The target is a response regulator receiver domain-containing protein from Bacteroidota.

Target sequence: MKKIYVVEDDQGIREVLEVFLGLENFEVQSFASVSEFKKRDTASHPDLYLFDVRLPDGSGTDLCQHVKSIRGSKSIPVIMMSAHASVQDISLRCSPDDIIPKPFDIVVLLERIRAVLKT

Starting binder: MKKKKLKIEFYNRKNYPDLSDLPPDVREEILDTMRDFILEGKIEFVEKAENERFSITFFRLRKEGNRTYYFFIVRYGGEKYVVEAEAEEEEE

Predicted structure:
Amino acid sequence: MKKIYVVEDDQGIREVLEVFLGLENFEVQSFASVSEFKKRDTASHPDLYLFDVRLPDGSGTDLCQHVKSIRGSKSIPVIMMSAHASVQDISLRCSPDDIIPKPFDIVVLLERIRAVLKT
Amino acid sequence: MKKKKLKIEFYNRKNYPDLSDLPPDVREEILDTMRDFILEGKIEFVEKAENERFSITFFRLRKEGNRTYYFFIVRYGGEKYVVEAEAEEEEE
Repeated sequence: MKKIYVVEDDQGIREVLEVFLGLENFEVQSFASVSEFKKRDTASHPDLYLFDVRLPDGSGTDLCQHVKSIRGSKSIPVIMMSAHASVQDISLRCSPDDIIPKPFDIVVLLERIRAVLKT
Repeated sequence: MKKKKLKIEFYNRKNYPDLSDLPPDVREEILDTMRDFILEGKIEFVEKAENERFSITFFRLRKEGNRTYYFFIVRYGGEKYVVEAEAEEEEE
């Protein structure tokens, strides 16, 4: 079972991701903020990171840079979720494996997750 | 009835309790709430409705022509219910 770490401040979006992706046989662990994510147990790594770009205490692009710099984590794919800011702006700040604009149909997100996990 | 209307069908998701297990008055209120959100066209991404008895989280699965598919997470009495809906626009 593949594991996904999600950073998203909206509780409704977190719940939807946990339930839907759980039904698709992913193990999901979600965090509401940058600070909550940084307090995580770093002895364990997910198979994919899913970050919202805007967070109450920082930017998901900083999280993307952070996880890409960590030994044992740098090869793990990152998908960014963005309500605004162009793909170009995000790509100037970090190297995510995919960027999905909000709002999205959840099936599209699932397809994107499966695509990055194929490699 | 109006010229343009929606045919809405609900399906309980496997591996979760069925809404038919709920008291009839609670079940009908939950179903009515879900219908109202679909009919008002407010479910563009993730929406939420709640009161002292239950909460419902809504989101759109996909849209295919005149059909839209929704996913609902209902919480009542410490239990979680997962319901899918298909709404089809009917020509009149």

All structures and binding outcomes here are computed predictions, with no experiment behind them.

Problem: Binder Ile73, on strand 4, rests against the target's helical residues Glu15, Val16 and Val19. What does I73Y do?

Solution: It is predicted to diminish binding sharply, so the starting design remains the current lead. No reliable complex emerges, perhaps because tyrosine's ring is too bulky to sit against this helix.

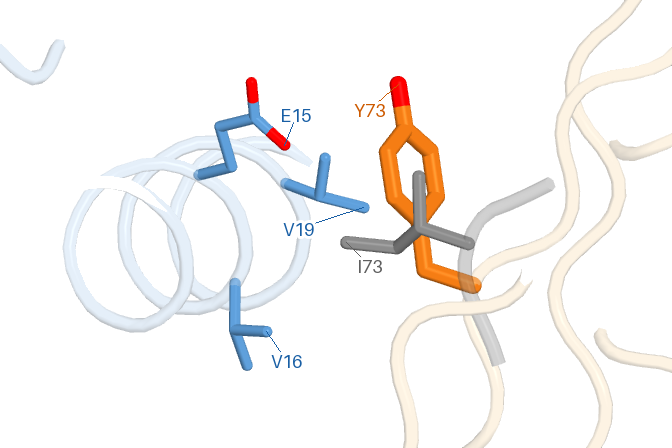
I73Y beside target Glu15, Val16 and Val19, with the old side chain gray, the new one orange and target residues blue. The close-ups each come from a single predicted structure, whose polar contacts are dashed; the text counts only contacts that most of the models share.

Problem: On binder strand 3, Phe59 touches target Val16, Phe20 and Ile106. Binder Leu61 touches Phe20 and Ile106 and forms backbone hydrogen bonds with target Ile106 and Val107. How does a mutant with F59G and L61M fare?

Solution: It is a better predicted binder and becomes the current lead. Gly59 makes no lasting contact, while Met61 keeps leucine's partners. Binder Phe71 shifts from target Val19 and Leu23 to Val16 and Ile106, and binder Ile73 gains target Phe20. Neighbors seem to fill the space the ring leaves, though neither swap can be credited alone.

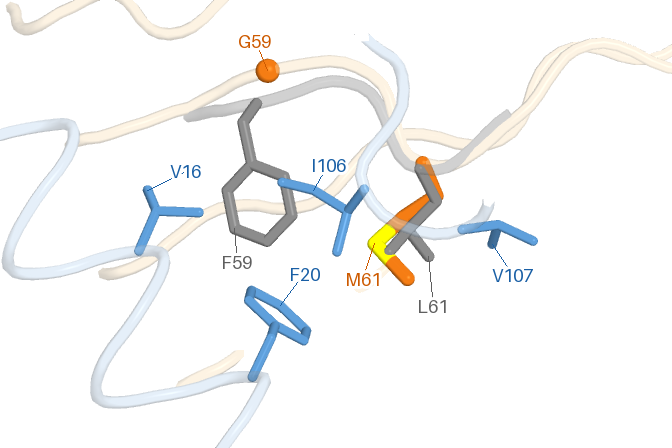
L61M and F59G with target Val16, Phe20, Ile106 and Val107.

Problem: Binder Ile73 now meets target Glu15, Val16, Val19 and Phe20. What follows from I73E?

Solution: The swap is expected to hurt badly, leaving no dependable model of the complex. It likely puts a negative charge against hydrophobic side chains and beside the target's own negative Glu15.

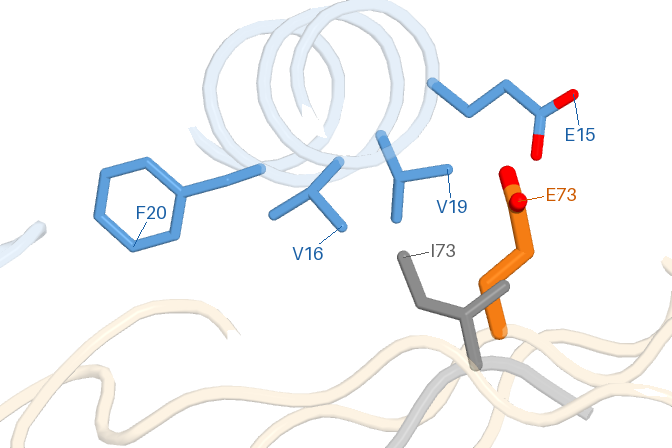
I73E with target Glu15, Val16, Val19 and Phe20.

Problem: Binder Arg60, on strand 3, lies against target Asp105, forms a salt bridge with it, and shares a backbone hydrogen bond with target Ile106. How does R60P compare?

Solution: This is a far poorer predicted binder that cannot be placed reliably on the target. Proline lacks both the charge and a backbone NH, and it distorts strands, any of which could matter.

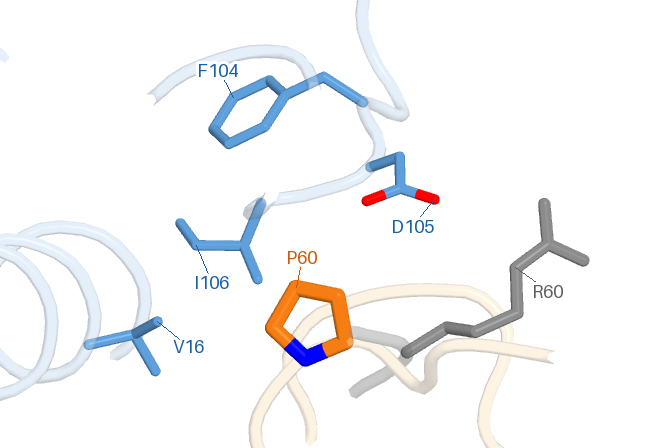
R60P with target Val16, Phe104, Asp105 and Ile106.

Problem: Binder Thr57, on strand 3, touches target Gly12 and hydrogen-bonds to Glu15, while binder Ile73 covers the same helix. What happens with T57N and I73M?

Solution: The pair is predicted to diminish binding greatly, and the bound arrangement becomes uncertain. Both swaps remove beta-branched side chains, which generally favor strands, but either could be responsible.

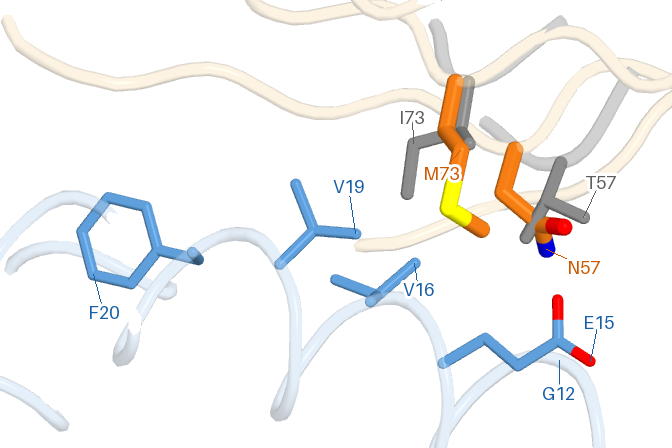
I73M and T57N with target Gly12, Glu15, Val16, Val19 and Phe20.

Problem: Binder Arg60 engages target Asp105 through its side chain and Ile106 through its backbone. What about R60A?

Solution: It is expected to hurt severely, with no trustworthy complex to inspect. Alanine can still make backbone hydrogen bonds, so the arginine side chain itself seems important, probably for its salt bridge.

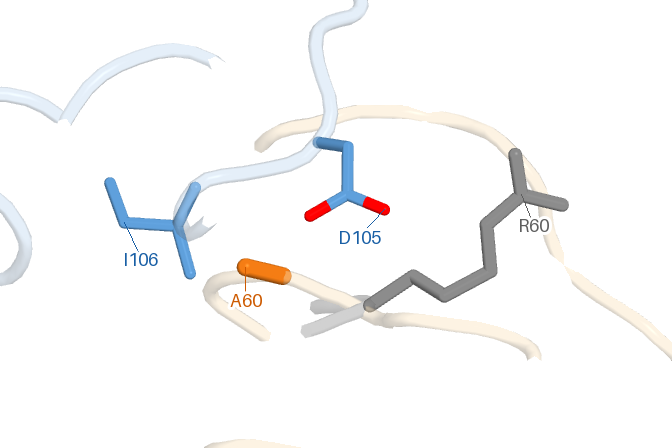
R60A with target Asp105 and Ile106.

Problem: Binder Arg60 pairs with target Asp105, and binder Ile73 sits against target Glu15, Val16, Val19 and Phe20. What do R60F and I73M do together?

Solution: They make a much poorer predicted binder, whose position on the target is unresolved. The missing positive charge could be enough, as alanine suggests, but methionine's share is unknown.

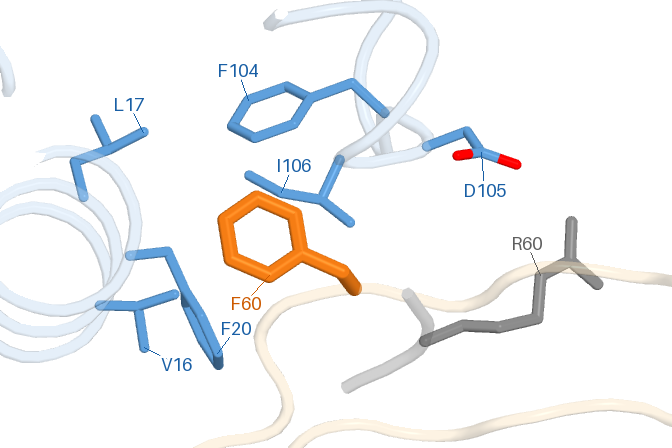
R60F with target Val16, Leu17, Phe20, Phe104, Asp105 and Ile106.

Problem: Binder Met61 touches target Phe20 and Ile106 and bonds to the backbone of Ile106 and Val107. How does M61V turn out?

Solution: The swap is predicted to diminish binding steeply. Val61 keeps the backbone bonds and the Phe20 contact but no longer packs against Ile106. Binder Phe71 slips back from target Val16 and Ile106 to Val19 and Leu23, and binder Tyr16 loses Val19. Valine is probably too short to fill this space.

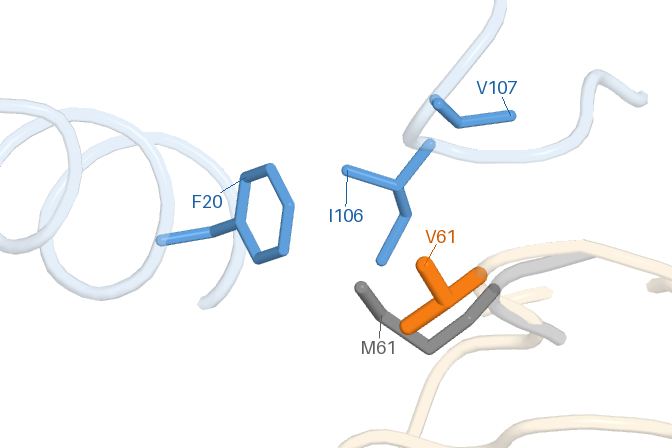
M61V with target Phe20, Ile106 and Val107.

Problem: Binder Arg62, on strand 3, leans on target Val107. What is the effect of R62G?

Solution: It is expected to help, and this mutant becomes the current lead. Gly62 only grazes target Asp105 and Val107, and binder Thr57 loses its hydrogen bond to target Glu15. These contacts do not explain the gain.

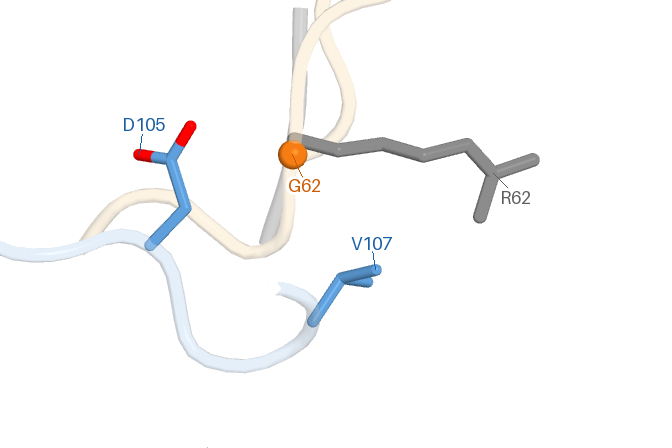
R62G with target Asp105 and Val107.

Problem: Binder loop residue Phe45 nestles against target Ile13, Lys102, Pro103 and Phe104, while binder Ala49, on strand 2, has no persistent contact. Binder Met61 and Ile73 both reach target Phe20. How do F45S, A49F, M61L and I73V fare together?

Solution: The mutant is a far poorer predicted binder. Ser45 keeps only Pro103, Phe49 finds no partner, and Leu61 matches methionine's contacts. Val73 loses target Val16 and Phe20. Target Glu15 regains its bond to binder Thr57 but loses a salt bridge with binder Lys80. Reduced hydrophobic packing at positions 45 and 73 is a plausible cause.

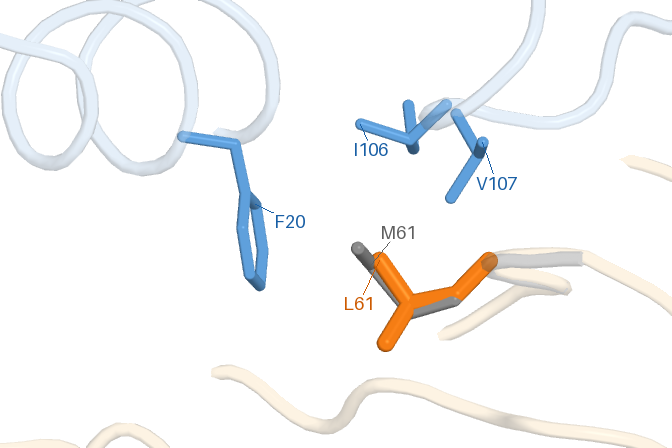
M61L with target Phe20, Ile106 and Val107.

Problem: Binder Phe45 and Val46 share target Ile13, with Val46 also touching Gly12 and Val16. Binder Ile73 lies along that helix, and binder Glu84, on strand 5, brushes target Phe20. What comes of F45E, V46M, I73V and E84D?

Solution: Together they are expected to hurt greatly, and no credible complex is obtained. A charge in phenylalanine's largely nonpolar site is one suspect, although no swap is isolated.

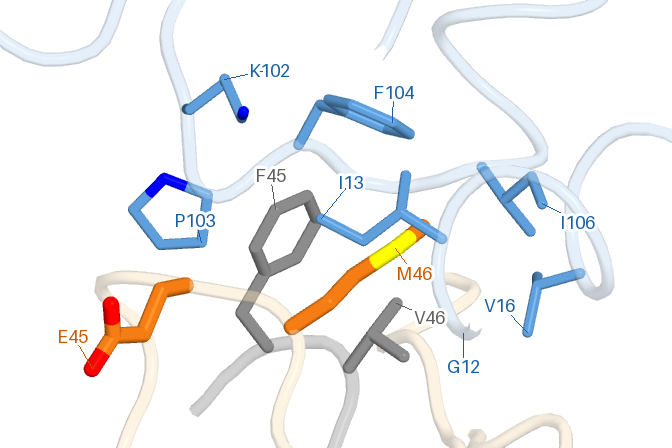
V46M and F45E with target Gly12, Ile13, Val16, Lys102, Pro103, Phe104 and Ile106.

Problem: In the binder's loops, Arg13 touches target Leu23, Tyr16 touches Val19 and Leu23, and Glu44 skims Pro103. Binder Val82, on strand 5, meets target Val19 and Phe20. What do R13I, Y16F, E44F and V82M do?

Solution: They are predicted to diminish binding markedly. Ile13 of the binder loses Leu23, Phe16 keeps only Leu23, Met82 keeps only Val19, and Phe44 remains peripheral. Binder Phe45, Met61 and Ile73 also lose target Lys102, Ile106 and Phe20, respectively, suggesting that changes at the rim can unsettle the center.

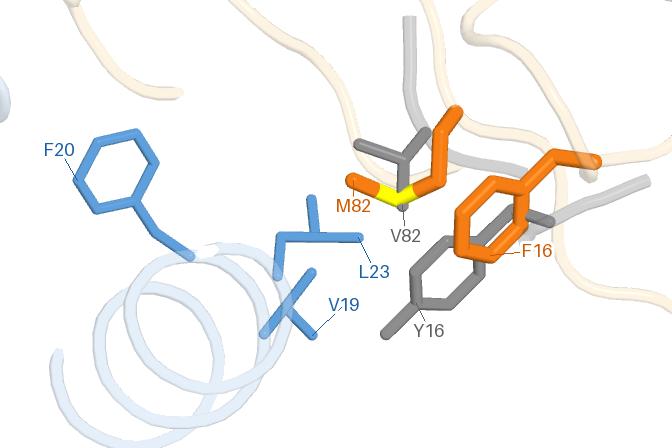
V82M and Y16F with target Val19, Phe20 and Leu23.

Problem: Binder Arg13 touches target Leu23, and binder Val46 touches Gly12, Ile13 and Val16. Binder Arg60 and Arg75 form salt bridges with target Asp105 and Glu15, respectively. How does the mutant with R13Y, V46F, R60N and R75H compare?

Solution: It is a much poorer predicted binder. Tyr13 keeps Leu23, Phe46 keeps Ile13 and Val16, and His75 hydrogen-bonds to Glu15. Asn60, however, loses both the salt bridge and the backbone bond. Binder Met61 also lets go of target Ile106, and binder Ile73 of target Phe20. Losing Arg60 is a likely contributor, given the earlier single swaps there.

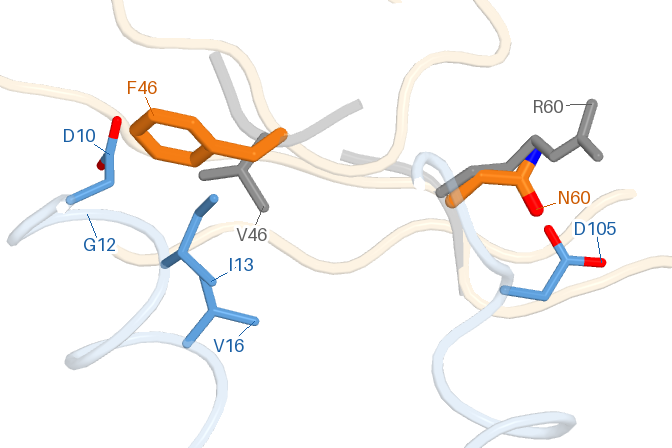
V46F and R60N with target Asp10, Gly12, Ile13, Val16 and Asp105.

Problem: Binder Thr57 sits against target Gly12, and binder Phe71, on strand 4, spans target Val16, Phe20 and Ile106. What happens with T57S and F71L?

Solution: These swaps are expected to hurt a great deal. Ser57 trades Gly12 for a hydrogen bond to target Glu15, but Leu71 reaches only Phe20. Binder Tyr16 loses target Val19 and Leu23, and binder Met61 loses Ile106. Leucine may be too small to bridge the target's helices, though serine could share the blame.

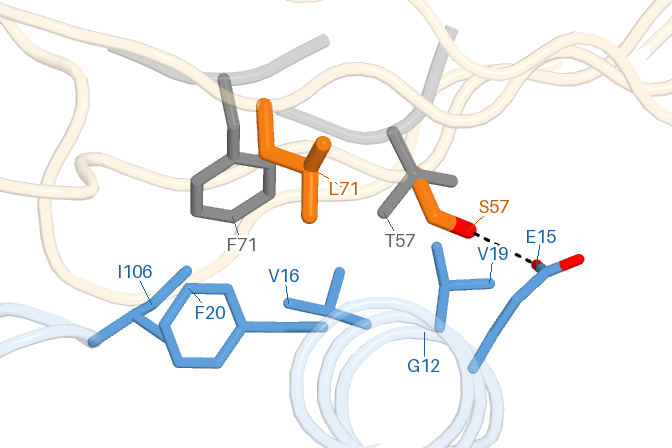
F71L and T57S with target Gly12, Glu15, Val16, Val19, Phe20 and Ile106.

Problem: Binder Val46 touches target Gly12, Ile13 and Val16, and binder Thr57 also meets Gly12. Binder Lys63, on strand 3, scarcely reaches target Asp105, while binder Arg75, on strand 4, pairs with target Glu15. What results from V46I, T57V, K63R and R75H?

Solution: The combination is predicted to boost binding and becomes the current lead. Ile46 contacts Ile13 and Val16, Val57 keeps Gly12, and Arg63 stays marginal. His75 replaces the salt bridge with a hydrogen bond and packing against Glu15. More hydrophobic, still beta-branched residues at 46 and 57 may suit the helix, but individual contributions are unknown.

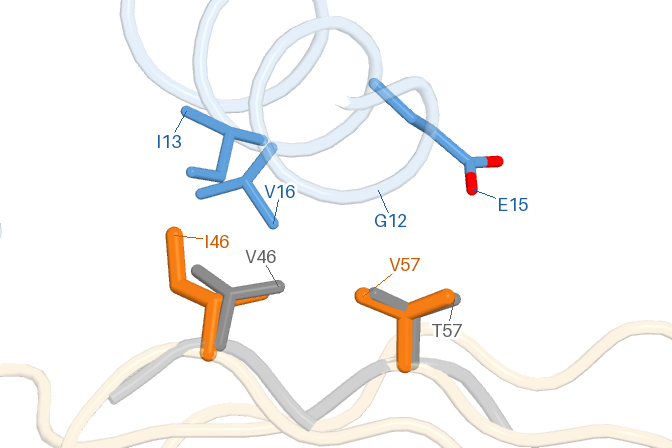
V46I and T57V with target Gly12, Ile13, Glu15 and Val16.

Problem: Binder Phe45 contacts target Ile13, Lys102, Pro103 and Phe104, while binder Arg60 holds Asp105 and Ile106. How do F45E and R60P fare?

Solution: They give a far poorer predicted binder, so the current lead stands. Glu45 retains only Pro103, and Pro60 hardly meets the target. Binder Met61 loses its packing against Ile106 and its backbone bonds to target Ile106 and Val107. Both the aromatic anchor and the backbone pairing appear to be disrupted.

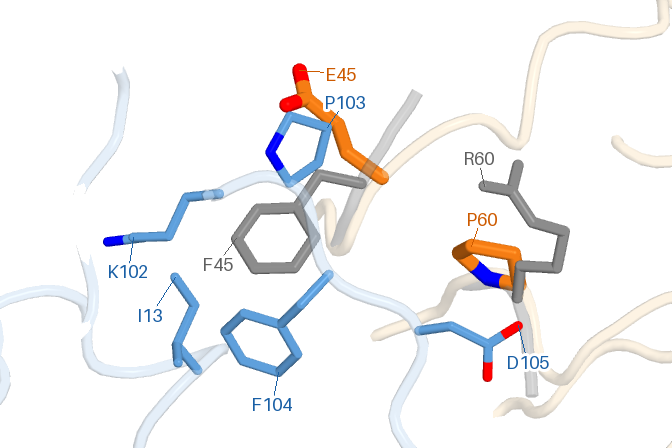
F45E and R60P with target Ile13, Lys102, Pro103, Phe104 and Asp105.

The best design carries V46I, T57V, F59G, L61M, R62G, K63R and R75H. It is a far better predicted binder than the start, with a confidently modelled interface.

Final binder: MKKKKLKIEFYNRKNYPDLSDLPPDVREEILDTMRDFILEGKIEFIEKAENERFSIVFGRMGREGNRTYYFFIVHYGGEKYVVEAEAEEEEE

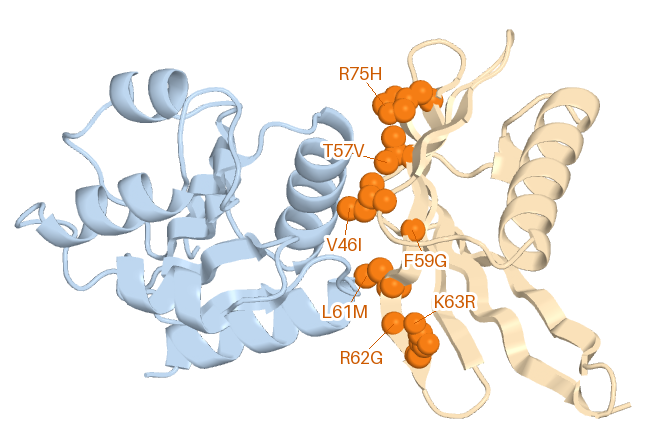
The final complex, with the target pale blue, the binder pale orange and side chains that differ from the start as orange spheres.

The predictions favor a binder that covers the target's hydrophobic helical surface with closely fitted side chains. Binder positions 45 and 71 appear to want aromatic rings, the first against target Ile13 and the Lys102 to Phe104 loop, the second across target Val16, Phe20 and Ile106. Isoleucine suits binder position 73, with Ile46, Val57 and Val82 around it and Arg13 and Tyr16 covering target Leu23.

They also favor binder Arg60 opposite target Asp105, and a hydrophobic residue at 61 long enough to reach target Ile106, with both positions bonding to the target's backbone. Binder His75 and Lys80 give target Glu15 polar partners, and glycine is accommodated at 59 and 62. The predictions argue against replacing Arg60, shortening position 61 to valine, or putting tyrosine or glutamate at 73. Less directly, since those swaps come only in combinations, they also discourage giving up the rings at 45 and 71.